The target is a DUF305 domain-containing protein from Pseudomonadota. Its site is a mostly helical surface with an adjoining loop, and a 70-residue minibinder lies against it with its second and third helices. All structures and binding outcomes here come from computation, with nothing measured.

Target sequence: MKTIRQAAAALTLGALMIAAPASAEPMKGHGDHDMVMHHMHVMILHASEMAAEGGNLLMLGDMGMAPGVDEQTRHHGAMMLDGAEKVLNEVIDSPTMAAMHKAGMSPEQSKEMAYVHDLAQSVRRTIALIRAMPKVKPMAMEGMSH

Starting binder: MKETISELAQRLQELAEDPSDEDNVKEATKILNEQTDRAEEAKDSDEDGMSIFMIVFFALYLMIRMLRRS

The first mutant combines K26F, L67W and R68L. In the starting binder, Lys26 rests on target Tyr115, Leu67 sits against target Leu45 and Leu119, and Arg68 touches target Ile18 and Leu45 while pairing with Glu49. These substitutions are predicted to disfavor binding, and no reliable pose emerges. Crowding by tryptophan or the lost salt bridge could be responsible.

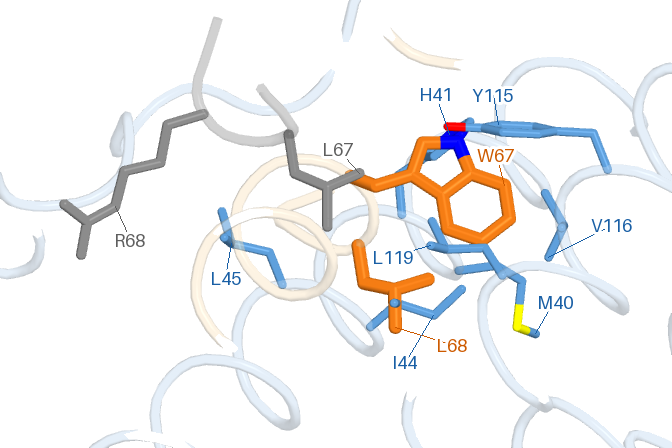
L67W and R68L laid onto the earlier pose near target Leu45 and Leu119, with old side chains gray, new ones orange and target residues blue. Here and below, any dashes link polar atoms that lie close in one sampled model; some don't hold up in repeat predictions, and the text doesn't count them.

Next come E40Y, M50H and L67E. Binder Glu40 pairs with target Arg125 and touches Leu129, Met50 contacts target Thr3, Ala7 and Val136, and Leu67 has its two leucine partners. So here's the deal with this mutant: it is predicted to bind worse. Its placement is uncertain, perhaps because it both removes a salt bridge and puts charge among hydrophobic groups.

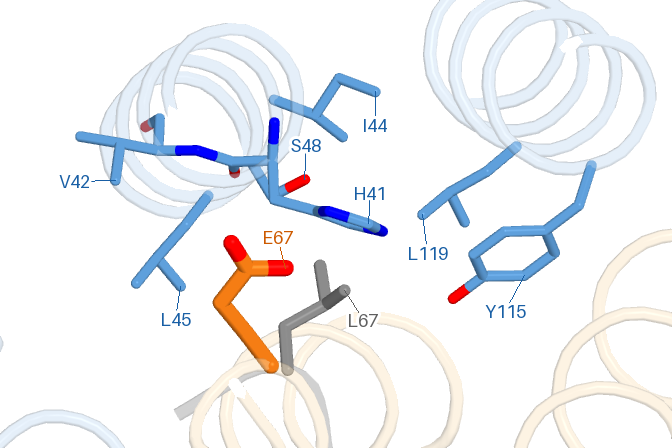
L67E laid onto the earlier pose among target Ile44, Leu45 and Leu119.

L32M, F53I and L60R change the binder's contacts with target Ser122, with Met59 and Ile130, and with Ala51 and Ala52, respectively. Seemingly, the predicted affinity is lower than that of the starting design. There is no dependable pose to inspect, though a long, charged arginine looks hard to accommodate against two alanines.

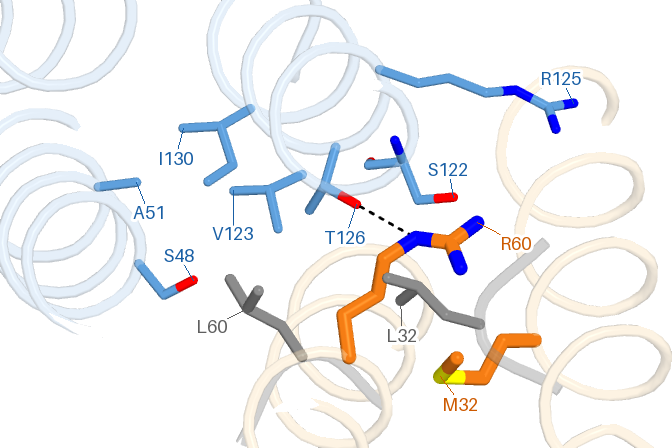
L60R and L32M with target Ser48, Ala51, Ser122 and Thr126.

Now take L67E alone, replacing the leucine that meets target Leu45 and Leu119. The computed result is weaker binding, without a trustworthy pose. This substitution is therefore enough to hurt by itself, probably because a carboxylate gives up water there and gets no compensating partner.

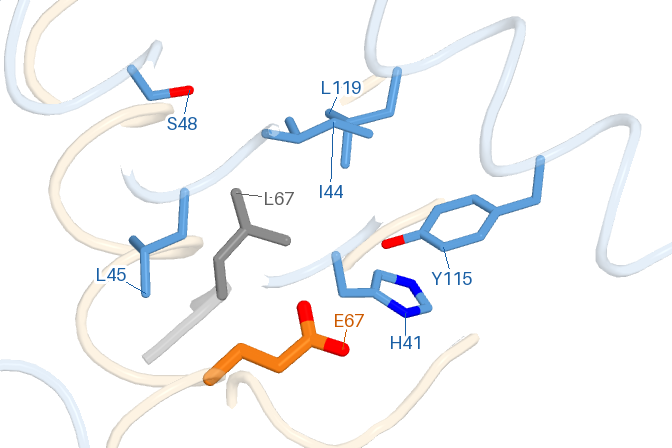
L67E overlaid on the earlier pose beside target Leu45, Tyr115 and Leu119.

Another mutant carries A39I, D48P and F53I. Binder Ala39 touches target Leu129, Asp48 sits in a loop without a steady target contact, and Phe53 lies on target Met59 and Ile130. The combination disfavors predicted binding and leaves the pose unresolved. Both mutants with F53I have lost ground, but neither isolates it.

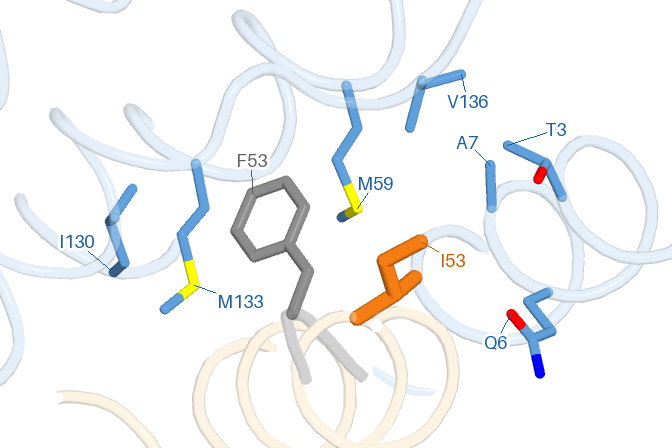
F53I laid onto the earlier pose near target Met59, Ile130 and Met133.

K26R swaps the binder lysine on target Tyr115 for another long, positive side chain. This one is expected to bind about the same. Arginine keeps the tyrosine contact, which fits a conservative change, and the starting sequence remains the best design so far.

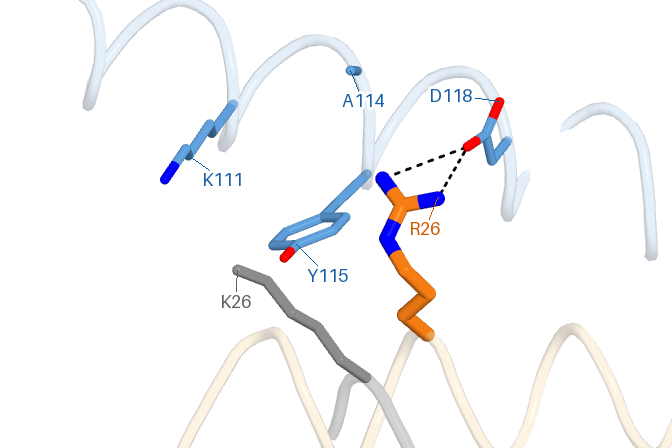
K26R beside target Lys111 and Tyr115.

K26R returns with V25Q and F57M. Binder Val25 and Lys26 both touch target Tyr115, while Phe57 covers target Ala52, Gly55, Asn56 and Met59. Predicted affinity comes out higher, and all three substitutions carry forward in the best design so far.

Gln25 touches Tyr115 and hydrogen-bonds to it through the backbone, and Arg26 meets both Tyr115 and the like-charged target Lys111. Met57 keeps Ala52 and Gly55 and reaches target Ile130, while binder Phe53 gains Gly55. Flexible methionine may fit this space better than a rigid ring. Since K26R alone was neutral, the gain likely involves one or both of the others.

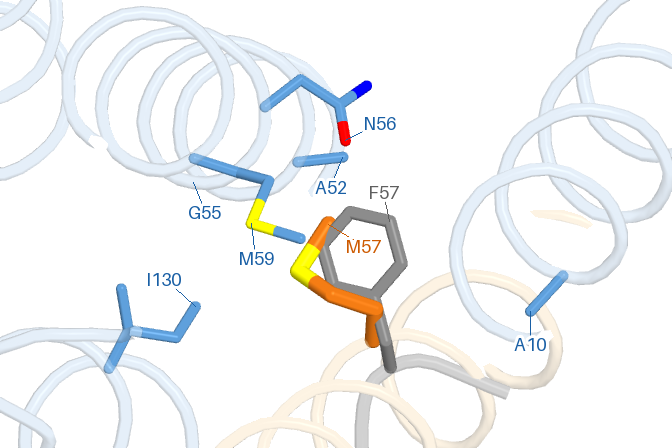
F57M with target Ala52, Gly55, Asn56, Met59 and Ile130.

E22T and A39E alter binder residues that only graze target Lys111 and Leu129, respectively. The computation gives much weaker binding, and the pose becomes unreliable. Such faint contacts don't explain so large a drop, although Glu39 would bring charge close to a hydrophobic patch.

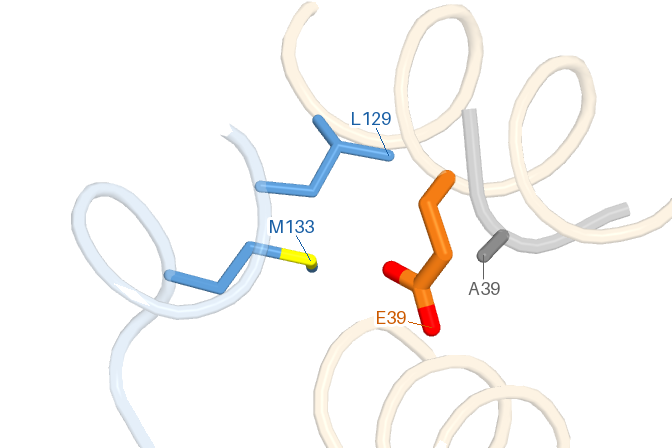
A39E near target Leu129 and Met133.

Next are Q25V, K43R and R68S. Binder Gln25 engages target Tyr115, Lys43 rests on target Leu129, and Arg68 touches target Leu45 and pairs with Glu49. Together these substitutions are predicted to disfavor binding. Val25 has no steady contact, Arg43 only brushes Leu129 and Ala132, and Ser68 cannot make the salt bridge. Binder Glu22 also comes near the like-charged target Glu112, so several losses may add up.

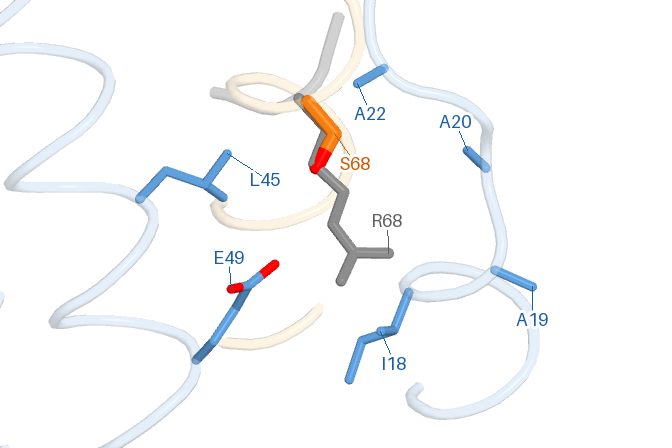
R68S with target Ala22, Leu45 and Glu49.

L32Y changes a binder leucine that by now has no steady target contact. Here's the deal with this mutant: it is predicted to bind far better, and it becomes the best design so far.

Tyr32 lies against target Ser122 and hydrogen-bonds to Thr126. Binder Leu67 and Ser70 also pick up target His41, while Arg26 loses target Tyr115 and Met50 loses target Met59. As a single substitution, it earns the credit. The likely reason is that tyrosine spans a gap leucine left open and brings a hydroxyl to a polar partner.

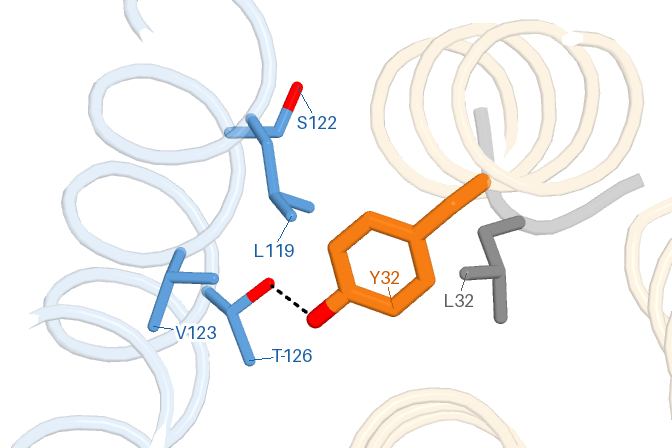
L32Y with target Leu119, Ser122, Val123 and Thr126.

D37N comes paired with F53H. Binder Asp37 forms a salt bridge with target Arg125, and Phe53 nestles among target Gly55, Met59, Ile130, Met133 and Lys135. The modelled affinity is lower than that of the best design so far. Asn37 holds Arg125 by a hydrogen bond only, and His53 retains just the methionines. Losing the charge pair and using a smaller, more polar ring could each contribute.

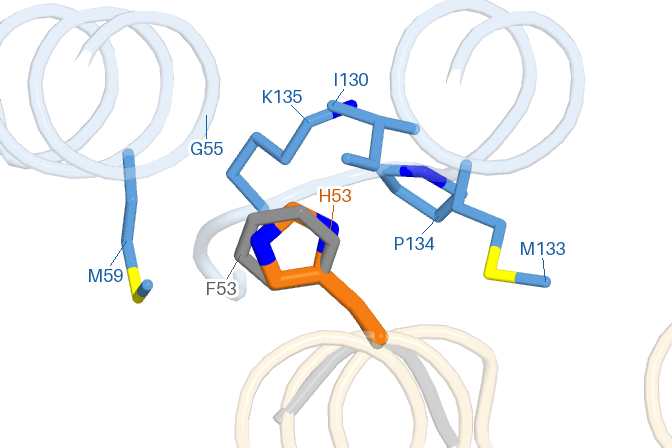
F53H near target Met59, Ile130 and Met133, with the old binder laid onto the new pose.

R26K and T36V replace the binder arginine next to target Lys111 and the threonine against target Arg125. Computed for this pair: weaker binding. Val36 still touches Arg125, but Lys26 has no steady partner. Binder Tyr32 gains contacts, while Thr29 loses target Leu119 and both Met50 and Phe53 lose target Lys135. Lysine and arginine were interchangeable at 26 earlier, which casts some suspicion on T36V without proving it.

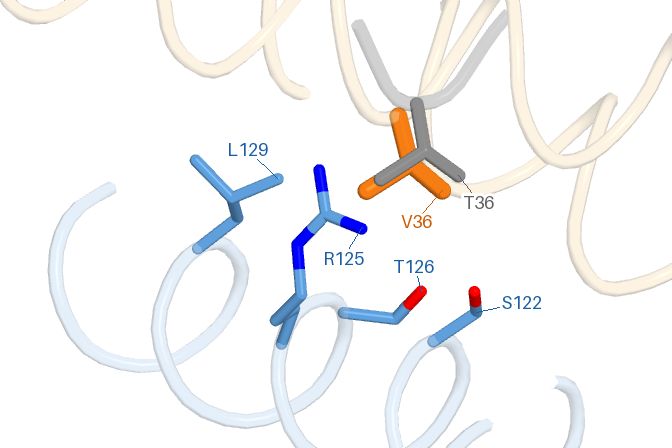
T36V near target Ser122, Arg125 and Leu129, with the old binder laid onto the new pose.

F53S, on its own, removes the binder ring from between target Gly55, Met59, Ile130, Met133 and Lys135. It is predicted to disfavor binding strongly. Ser53 reaches only Met133, and the neighboring binder residues Met50 and Ile52 lose Lys135 and Met133, respectively. This pocket appears to need hydrophobic bulk, consistent with the poorer results for mutants carrying histidine or isoleucine here.

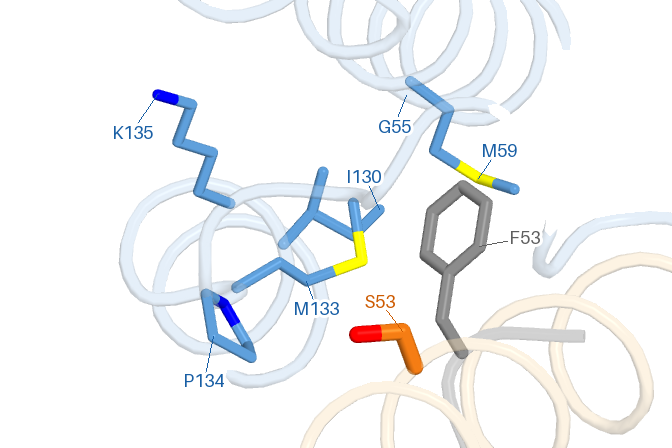
F53S among target Gly55, Met59, Ile130, Met133 and Lys135.

Now consider D37S, G49D and R68D. Binder Asp37 and Arg68 form salt bridges with target Arg125 and Glu49, and binder Gly49 skims target Met133 and Pro134. This mutant is expected to bind far worse. Ser37 keeps a hydrogen bond to Arg125, Asp49 touches Pro134, and Asp68 hardly reaches target Leu45. Binder Lys43, Met50 and Phe53 also shed contacts. Losing both salt bridges, with an acid now where target Glu49 had a positive partner, is a plausible cause.

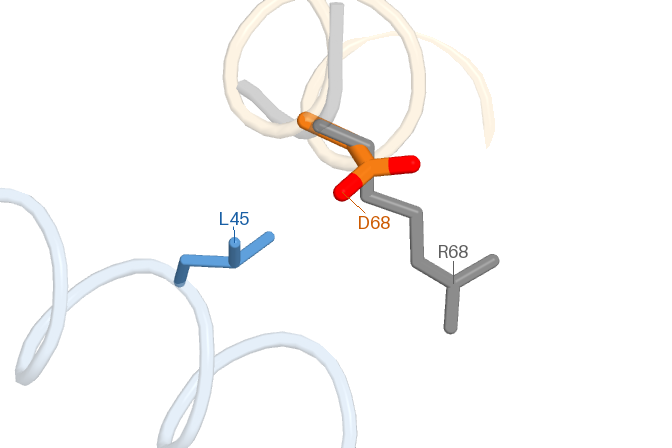
R68D beside target Leu45, with the old binder laid onto the new pose.

R26F and G49Q replace the binder arginine beside target Lys111 and the glycine that skims target Met133 and Pro134. Seemingly, predicted affinity is higher, and both substitutions join the best design so far.

Phe26 lies against target Lys111 and Tyr115, Gln49 rests on Pro134, and binder Tyr32 gains target Val123, though Phe53, Val56 and Leu67 each give up a contact. The ring probably relieves charge repulsion while adding packing, and glutamine suits a helix better than glycine, but their shares can't be separated. Phe26 also appeared in the first mutant, so the trouble there may have come from its companions.

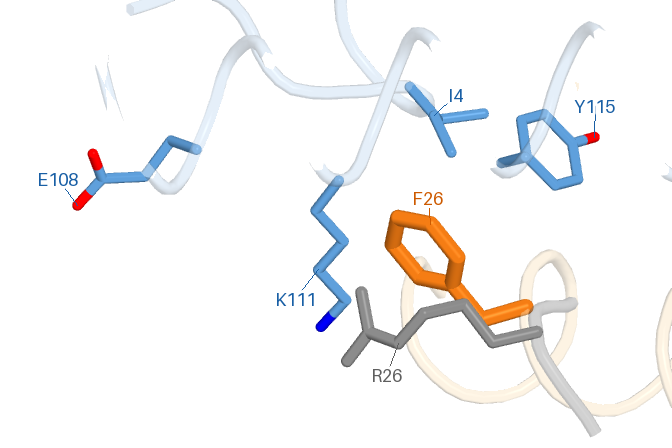
R26F with target Glu108, Lys111 and Tyr115.

Q49I changes only the binder glutamine resting on target Pro134. The computation points to weaker binding. Ile49 touches target Met133 instead, and binder Phe53 loses target Lys135 while Lys43 gains target Ala132. A branched side chain may sit less well against this loop than a flexible, polar one.

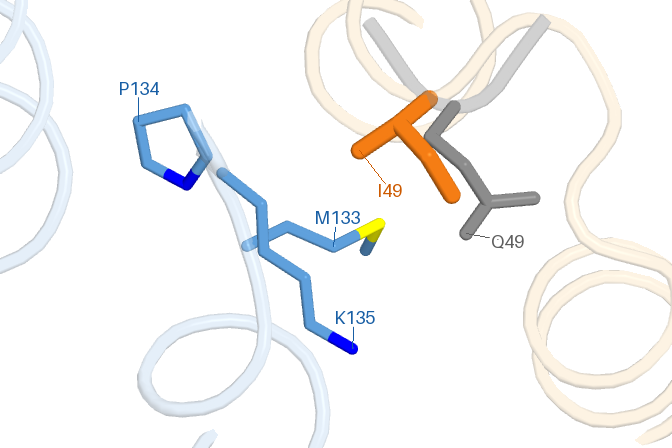
Q49I beside target Met133, Pro134 and Lys135.

K43Y replaces the binder lysine lying along target Leu129 and Met133. This substitution disfavors binding in the prediction. Tyr43 touches Leu129 and Ala132 and hydrogen-bonds to the Ala132 backbone. However, binder Phe53 loses target Lys135, and Tyr61 loses both target Ala52 and its hydrogen bond to Asn56. The local gain seems to cost a good fit elsewhere.

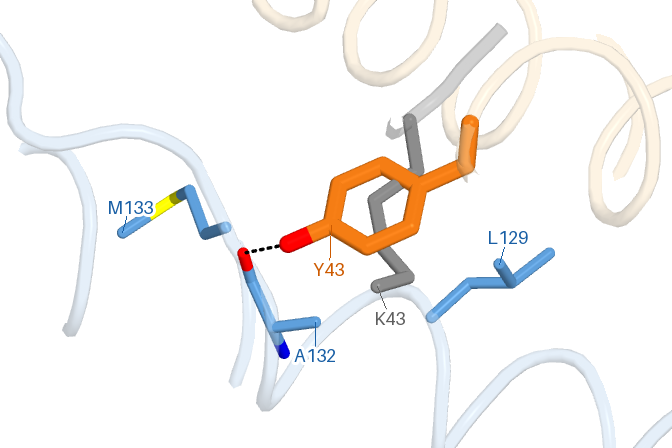
K43Y with target Leu129, Ala132 and Met133.

E40Q and L67M alter the binder glutamate that pairs with target Arg125 and touches Leu129, and the leucine against target Ile44, Leu45 and Leu119. The deal here is far worse predicted binding, with no settled pose. Both changes look mild, but one removes a charge pair and the other reshapes a hydrophobic contact, so either could be responsible.

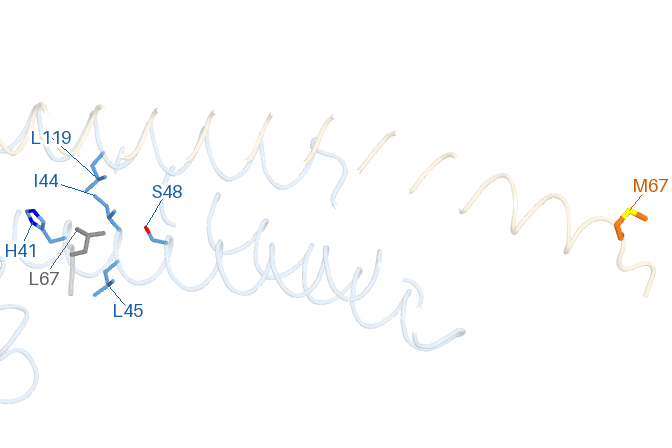
L67M laid onto the earlier pose among target Ile44, Leu45 and Leu119.

The best design overall carries V25Q, K26F, L32Y, G49Q and F57M. It is predicted to bind far better than the start, with a confidently modelled interface.

Final binder: MKETISELAQRLQELAEDPSDEDNQFEATKIYNEQTDRAEEAKDSDEDQMSIFMIVMFALYLMIRMLRRS

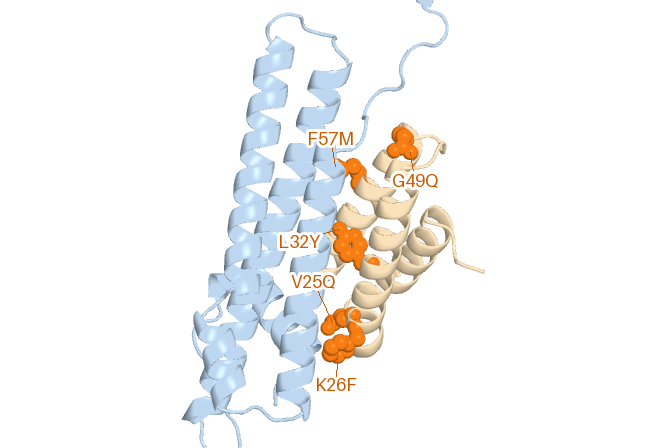
The whole final complex, with the target pale blue, the binder pale orange and the side chains that differ from the start as orange spheres.

So what does this target want? The predictions favor a hydrophobic strip along the binder's third helix: Phe53 in the pocket around target Met59, Ile130 and Met133, Met57 and Leu60 over the small residues around target Ala52, and Leu67 against target Ile44, Leu45 and Leu119. On the second helix they favor tyrosine at 32, reaching target Thr126, and phenylalanine at 26 against target Lys111 and Tyr115. The clearest single-substitution evidence is for positions 32, 53 and 67.

Around that core, the favored designs keep acidic binder residues at 37 and 40 for target Arg125, and arginine at 68 for target Glu49, though these were only changed alongside other positions. Flexible, polar side chains do well at binder positions 43 and 49, with lysine preferred to tyrosine and glutamine to isoleucine. The predictions argue against a small polar residue at 53, an acid at 67, breaking the salt bridges, and adding bulk that gains a local contact while loosening the rest of the interface.